# Shaping a minibinder against a dirigent protein

Our target is a dirigent protein from the fabid plants, or possibly one domain of it: MANISLSFSFILLIAALPWTRTLHAKKTNVQFYFHDTVTGKTPSAIKVAEAPTSAKSSTLFGVLFIIDDPLTEKPDPKSKEVGRAQGLYASAAQQEVGLLMTLTYQFTAGEFNGSSIVIVGKNSVFHKVRELPVVGGTGAFRFARGYALARTYWFNAAGDAIVGYNVTVLH

And here is our starting design, a minibinder of 67 residues: DNKEYLKAMLKQFEYMEKNYELSDKERKSLKKLIDAMKKSIKKPSPKNAKKVAKLFTEFMMLRFHSN

Backbone model:
Amino acid sequence: MANISLSFSFILLIAALPWTRTLHAKKTNVQFYFHDTVTGKTPSAIKVAEAPTSAKSSTLFGVLFIIDDPLTEKPDPKSKEVGRAQGLYASAAQQEVGLLMTLTYQFTAGEFNGSSIVIVGKNSVFHKVRELPVVGGTGAFRFARGYALARTYWFNAAGDAIVGYNVTVLH
Amino acid sequence: DNKEYLKAMLKQFEYMEKNYELSDKERKSLKKLIDAMKKSIKKPSPKNAKKVAKLFTEFMMLRFHSN
């Protein structure tokens, strides 16, 4: 009689284990402003490759940039720097400007200083809101999955941009 | 050069008009910009170029700074 009761309780405990692990995942929201500068004497984004046909493309199809962009607390470029976005983006769409982002977002201030998230995704820059997947991270963001919502705050005709990020991760 | 650049921009904005979610204000502003770009391609002049630049700025302000 006691053996049946113990076996039933053990089966219920085992069945609950994966569910409780899911319930303990931490949901974190972070916000910052991404500053991409292609102009001036010290650009943060530099062109390193293009296709022979890229200059005639309406979307700059085939152009590749390496970037090291400051992340700030507010849209003002002089506001507190909270991190760096480092990696590359390429114009990978023929019908619109669609940048394949491949970037590490390294935090250098605040609660997550020393940790990073990784975003790999298509950024169709003229959409009002762009959703980009968080595919991983380091430190506090080890095993992270989530999404970023990117909204252009400011843009000029030369291609300089300030982009607001609203990032939600489970880690 | 300038004409080819305008043709490339026009293609992108026509794609946006067809495929993007736009507010009524944004759609109206984008239509004016597209029409001004077509005119500037057909009849290049400093006046037409200035109108394109003005309407581009107005559309971008509606798109990204609207309130």

Let's get our bearings on the target. The site takes in a stretch from A55 to L60, a loop carrying Q95, E96 and V97, and another loop running from V125 to K128. It also includes strand residue R130 and a segment of strands and loop from T152 to G159.

Every structure and every effect we discuss is predicted, and none comes from a measurement. A script picks the mutations, and each variant is compared with the best design so far, which I'll call the reference. We begin with the starting design in that role, although it cannot be placed reliably on the target.

## Around the target's F126 loop and S58

Our first variant is R63Y, in the binder's third helix, and computed binding goes up sharply. We now have a well-defined complex, in which Y63 makes a hydrogen bond to the backbone of target F126 and lies against target K128. An arginine here would plausibly bring its positive charge close to that lysine, whereas tyrosine offers a neutral ring for the lysine's carbon chain to rest on. That is an inference, since we have no dependable contacts for the arginine. This variant becomes the reference.

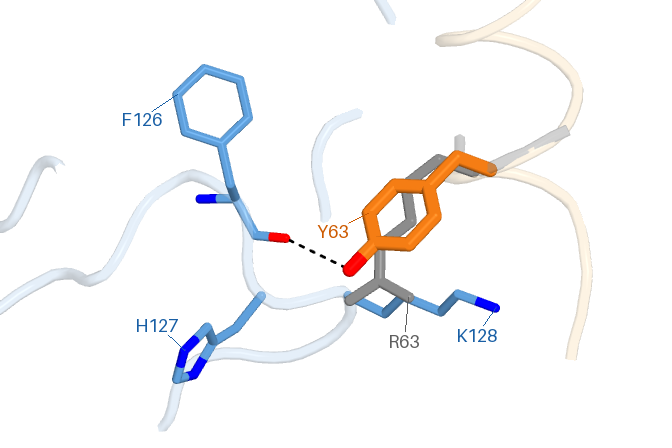
R63Y beside target F126, H127 and K128, with the old side chain in gray, the new one in orange and target residues in blue. The close-ups each come from a single predicted structure, whose polar contacts are dashed; the description keeps to bonds found in a majority of the models.

With A8S, in the first helix, computed binding stays about level. The alanine sits against target S58. Serine keeps that contact and adds a hydrogen bond to the backbone of target S57. Why no gain? A hydroxyl has to give up water to make such a bond, and the exchange may simply break even. We keep A8.

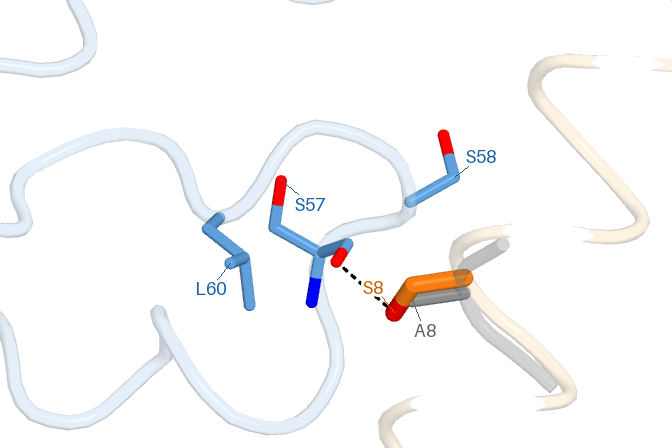
A8S with target S57, S58 and L60.

Next comes Y20W, in the loop after the first helix, and it is computed to be unfavorable. The tyrosine touches target E96, F126 and H127 and forms a hydrogen bond with E96, so it bridges two target loops. Tryptophan holds on to F126 and H127 but lets go of E96.

The changes spread, too. Binder Q12 loses its hydrogen bond to the backbone of target V97, and binder Y15 comes away from target Q95 and E96. Binder M9 and M61 gain contacts with target F126 and W154, respectively, but these apparently cannot make up for the looser hold on the E96 loop. Y20 stays.

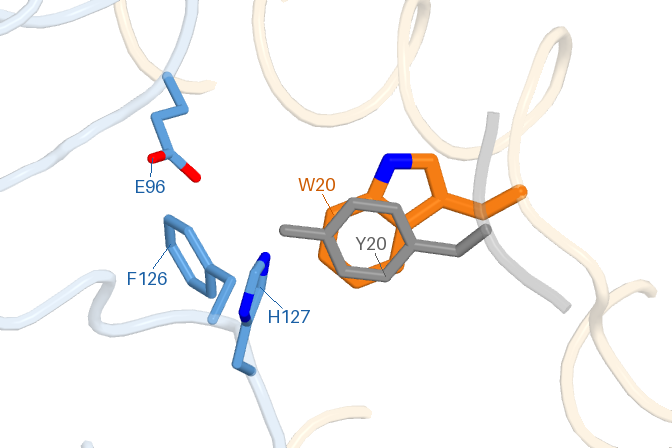
Y20W with target E96, F126 and H127.

## The binder's C-terminal end

Now we take two mutations together, F64L in the third helix and S66N in the loop beyond it. Computed binding drops steeply. In the reference, F64 rests against target F126 and T152, while S66 forms a hydrogen bond with target K128. The variant has no trustworthy placement at all. Leucine may be a poor substitute for a flat ring next to F126, but this pair cannot tell us which mutation is responsible. Neither is kept.

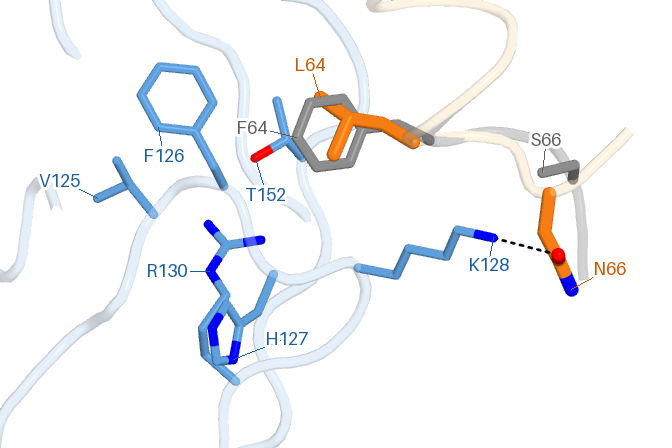
F64L and S66N with target V125 to K128, R130 and T152.

What about S66Y on its own? It is computed to be roughly neutral. The serine's hydrogen bond to target K128 gives way to ring contacts with target Y153 and W154, and binder H65 loses its hydrogen bond to the backbone of Y153. This looks like an even trade, and the reference keeps S66. Because the serine's bond seems dispensable, suspicion in the previous pair shifts toward F64L, though asparagine could have a cost of its own.

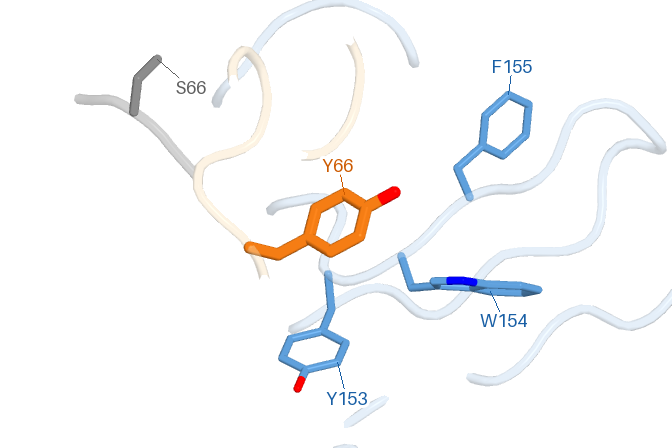
S66Y with target Y153, W154 and F155, the old binder laid onto the new pose.

## Along the first helix and across to the third

Q12N shortens a side chain in the first helix by one carbon and leaves computed binding much as it is. Glutamine reaches target E96 and F126 and makes a hydrogen bond to the backbone of target V97. Asparagine bonds to the backbone of target S58 instead. So an amide here can find a partner on either of two loops, which may explain the tolerance. We stay with Q12.

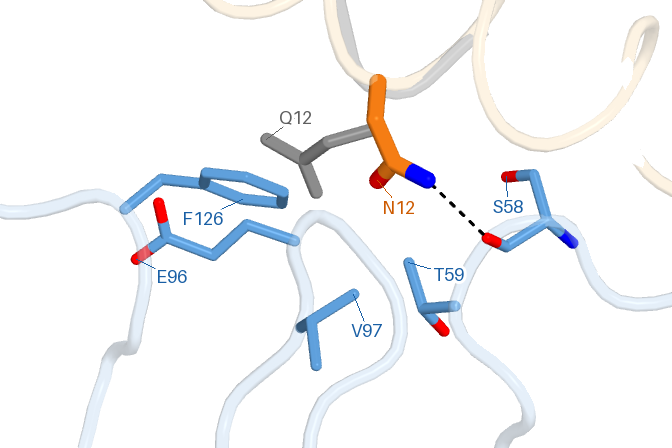
Q12N with target S58, T59, E96, V97 and F126.

The pairing of A8G in the first helix with Y63L in the third is computed to be strongly unfavorable. The reference has A8 against target S58 and Y63 engaging target F126 and K128, but the variant settles into no clear position. Both mutations offer a possible reason. Glycine removes the contacting methyl group and tends to destabilize a helix, while leucine has neither the tyrosine's ring nor its hydroxyl. We cannot divide the blame, and both are dropped.

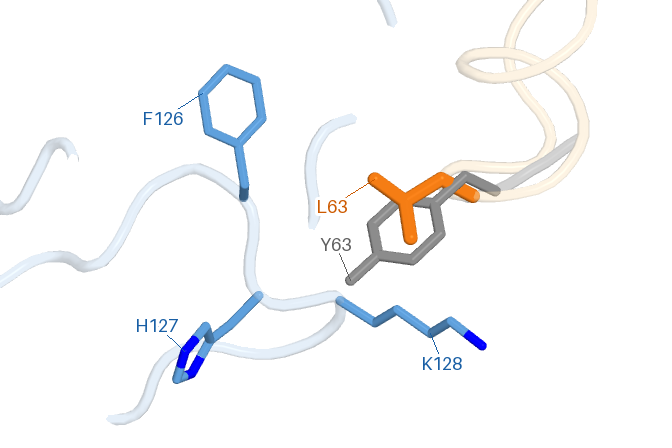
Y63L with target F126, H127 and K128.

Near the start of the first helix we have E4Y, and computed binding goes up. Glutamate only grazes target A55 and K56, whereas tyrosine rests properly against A55. The likely lesson is that the alanine's small nonpolar surface is better covered by a ring than by a carboxylate, even with a lysine nearby. Y4 joins Y63 in the new reference.

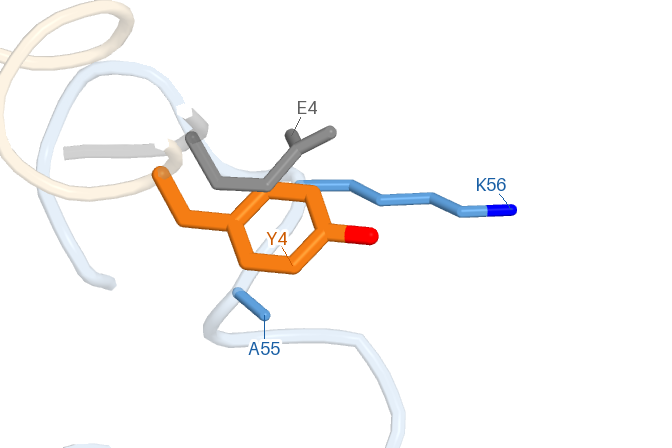
E4Y with target A55 and K56.

Two turns along the same helix, K11E sends computed binding down. Lysine and glutamate both lie against target S58, so the contacts don't explain the difference. Reversing the charge might be costly on a helix that also faces target E96, but that is conjecture. The lysine remains.

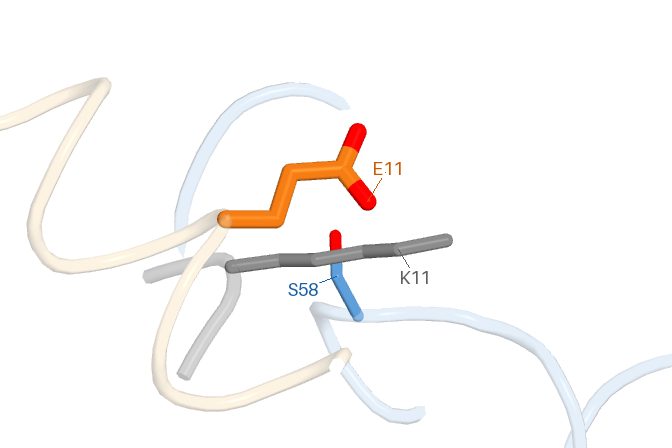
K11E with target S58.

## Aromatic side chains across the interface

Back in the third helix, F64Y makes little difference to computed binding. In the current reference, phenylalanine touches target F126, K128 and T152. Tyrosine keeps K128 and T152, and exchanges the F126 contact for a hydrogen bond to the backbone of target V125.

Elsewhere, binder M61 meets target W154, while target E96 loses its contacts with binder Q12 and Y15 and its hydrogen bond with binder Y20. Gains and losses appear to cancel. Either ring is tolerated, and we carry on with F64.

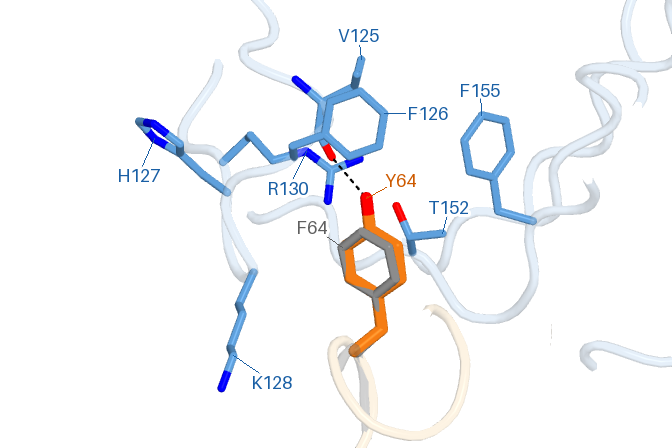
F64Y with target V125 to K128, R130, T152 and F155.

When Y15R in the first helix is combined with Y63L in the third, computed binding falls a long way. Before the mutations, Y15 lies along target Q95 and E96, and Y63 holds the target's F126 loop. After them, the complex is too uncertain for us to read contacts. Both variants containing Y63L have gone this way, which is suggestive, but each carries a second mutation, and losing the ring at position 15 could matter as well. The reference stands.

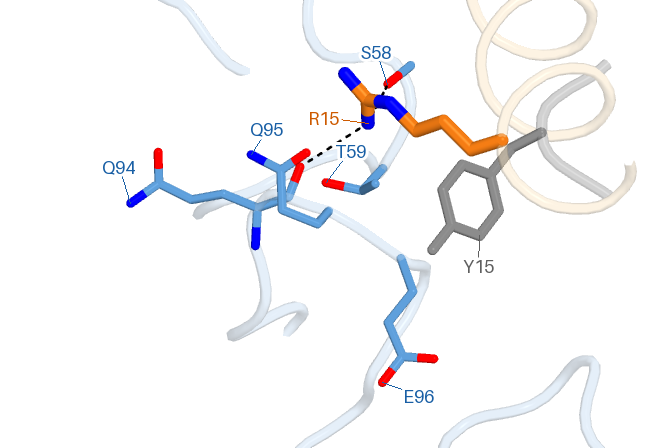
Y15R with target S58, T59, Q94, Q95 and E96.

Another variant spanning these two helices, K11Q with F56Y, is computed to be highly unfavorable. Q11 still touches target S58. Y56 keeps the phenylalanine's contacts with target F155, N156 and A157 and adds a hydrogen bond to the N156 backbone. Binder F13 even gains a contact with target F126.

Nothing in those contacts accounts for the result. Perhaps the positive charge at position 11 matters, which would fit K11E, or perhaps the new hydroxyl is costly to bury. We keep K11 and F56.

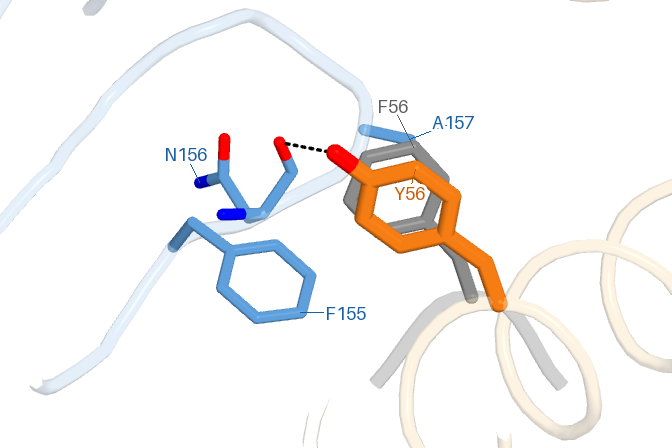
F56Y with target F155, N156 and A157.

## Near target L60 and A157, and on the second helix

For Y5E, in the first helix, computed binding is essentially unchanged. The tyrosine only brushes target L60, and glutamate has no lasting contact with the target, although binder Y20 picks up a contact with target E96. There seems to be little to lose at position 5 in this reference, which remains as it is.

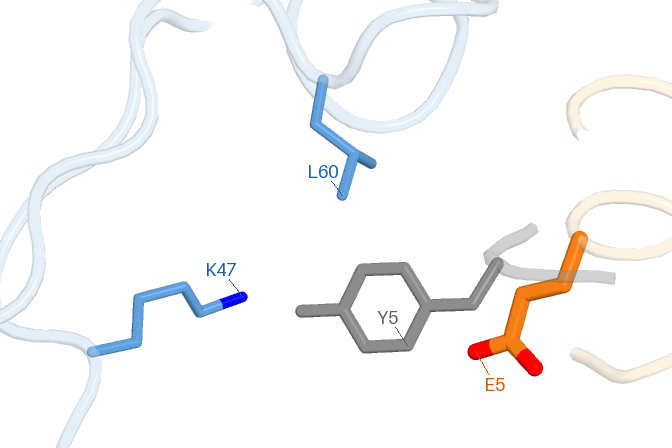
Y5E with target K47 and L60.

At the same position, Y5F is computed to be about neutral. Without its hydroxyl, the ring goes from skimming target L60 to resting on target A157, while binder Q12 loses its packing against target E96. An acid and two different rings thus fare about equally here, suggesting a permissive position. Y5 is retained.

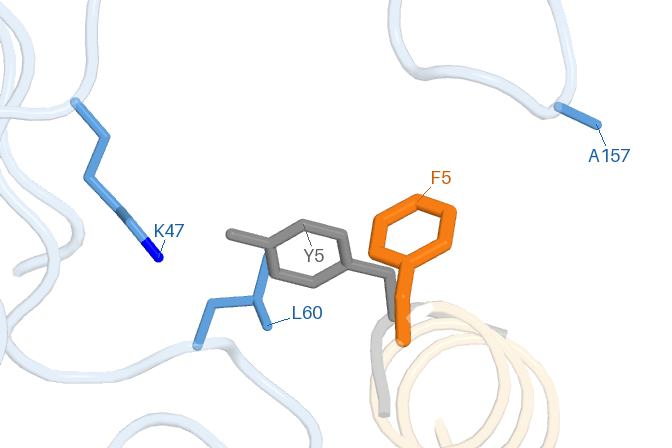
Y5F with target K47, L60 and A157.

Now take A53V and T57D, one turn apart in the third helix. Computed binding rises by a large margin. Neither original residue has a persistent contact with the target. In the variant, V53 lightly touches target A157, and D57 just reaches target F155, N156 and A157. Farther off, target E96 gains a hydrogen bond from binder Q12 and a packing contact from binder Y20.

Such light local contacts hardly explain so large an effect. The pair may adjust how the helices sit and so improve the fit at E96, but we cannot credit either mutation alone. Both enter the reference.

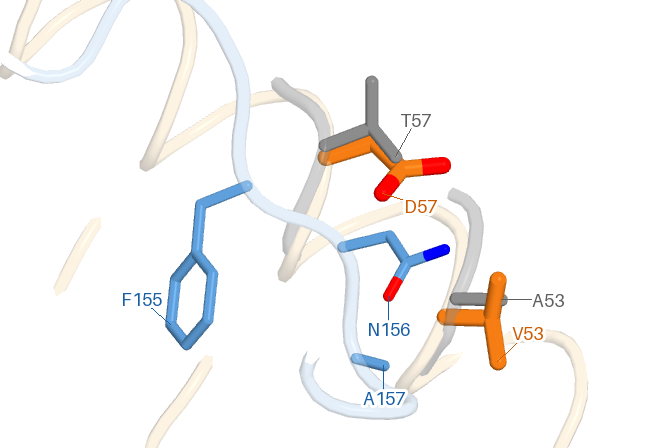
A53V and T57D with target F155, N156 and A157.

In the second helix, K39L has no appreciable effect on computed binding. Neither lysine nor leucine stays in contact with the target, so exchanging a charge for a nonpolar group presumably leaves the interface alone. We keep K39.

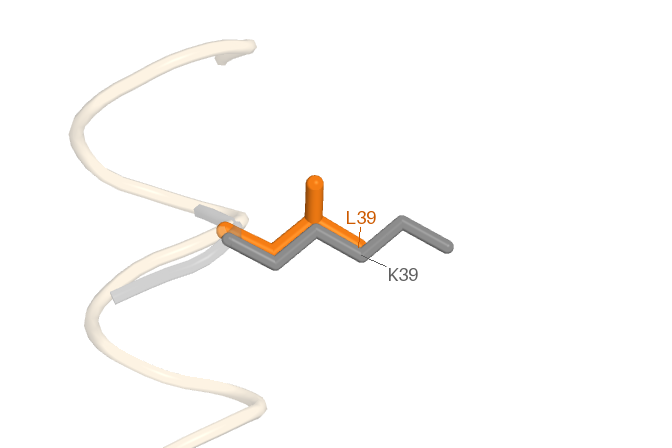
K39L, with no target residue close enough to be drawn.

## The interface as a whole

The best design overall carries E4Y, A53V, T57D and R63Y: DNKYYLKAMLKQFEYMEKNYELSDKERKSLKKLIDAMKKSIKKPSPKNAKKVVKLFDEFMMLYFHSN

Its computed binding is far above that of the starting design, and its interface is predicted with confidence.

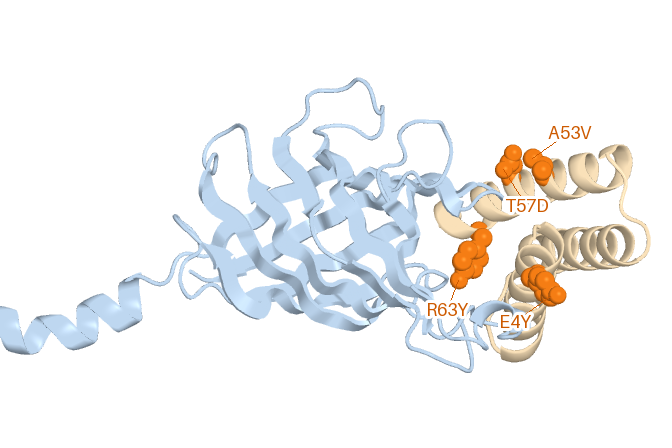
The whole final complex, with the target in pale blue, the binder in pale orange and the side chains changed by E4Y, A53V, T57D and R63Y as orange spheres.

So what does this target want from a binder? The predictions favor a nonpolar and aromatic surround for target F126, supplied here by binder M9, F13, M16, Y20, M60 and F64. They favor tyrosine at binder position 63, where it bonds to the F126 backbone and lies against target K128, a lysine that also forms a salt bridge with binder E26. At binder position 64, either phenylalanine or tyrosine serves.

On the target's Q95 to V97 loop, the modelled interface uses side chains that both pack and form hydrogen bonds, namely binder Q12, Y15 and Y20, with asparagine tolerated at 12. Along target A55 to L60, the predictions favor tyrosine at binder position 4 and lysine at 11, and accept alanine or serine at 8. Toward target F155 to A157, they favor binder V53 and D57 together, alongside F56. Binder H65 and Y5 add hydrogen bonds to the backbones of target Y153 and A157, respectively, though positions 5, 39 and 66 each tolerate substitution in the single variants we have seen.

The predictions argue against tryptophan at binder position 20 and glutamate at 11. They also advise caution with leucine at 63 or 64, glycine at 8, glutamine at 11, arginine at 15, tyrosine at 56 and asparagine at 66, all of which appear only in unfavorable pairs. And they give us no reason to chase a hydrogen bond for its own sake, since several variants gain one with no rise in computed binding.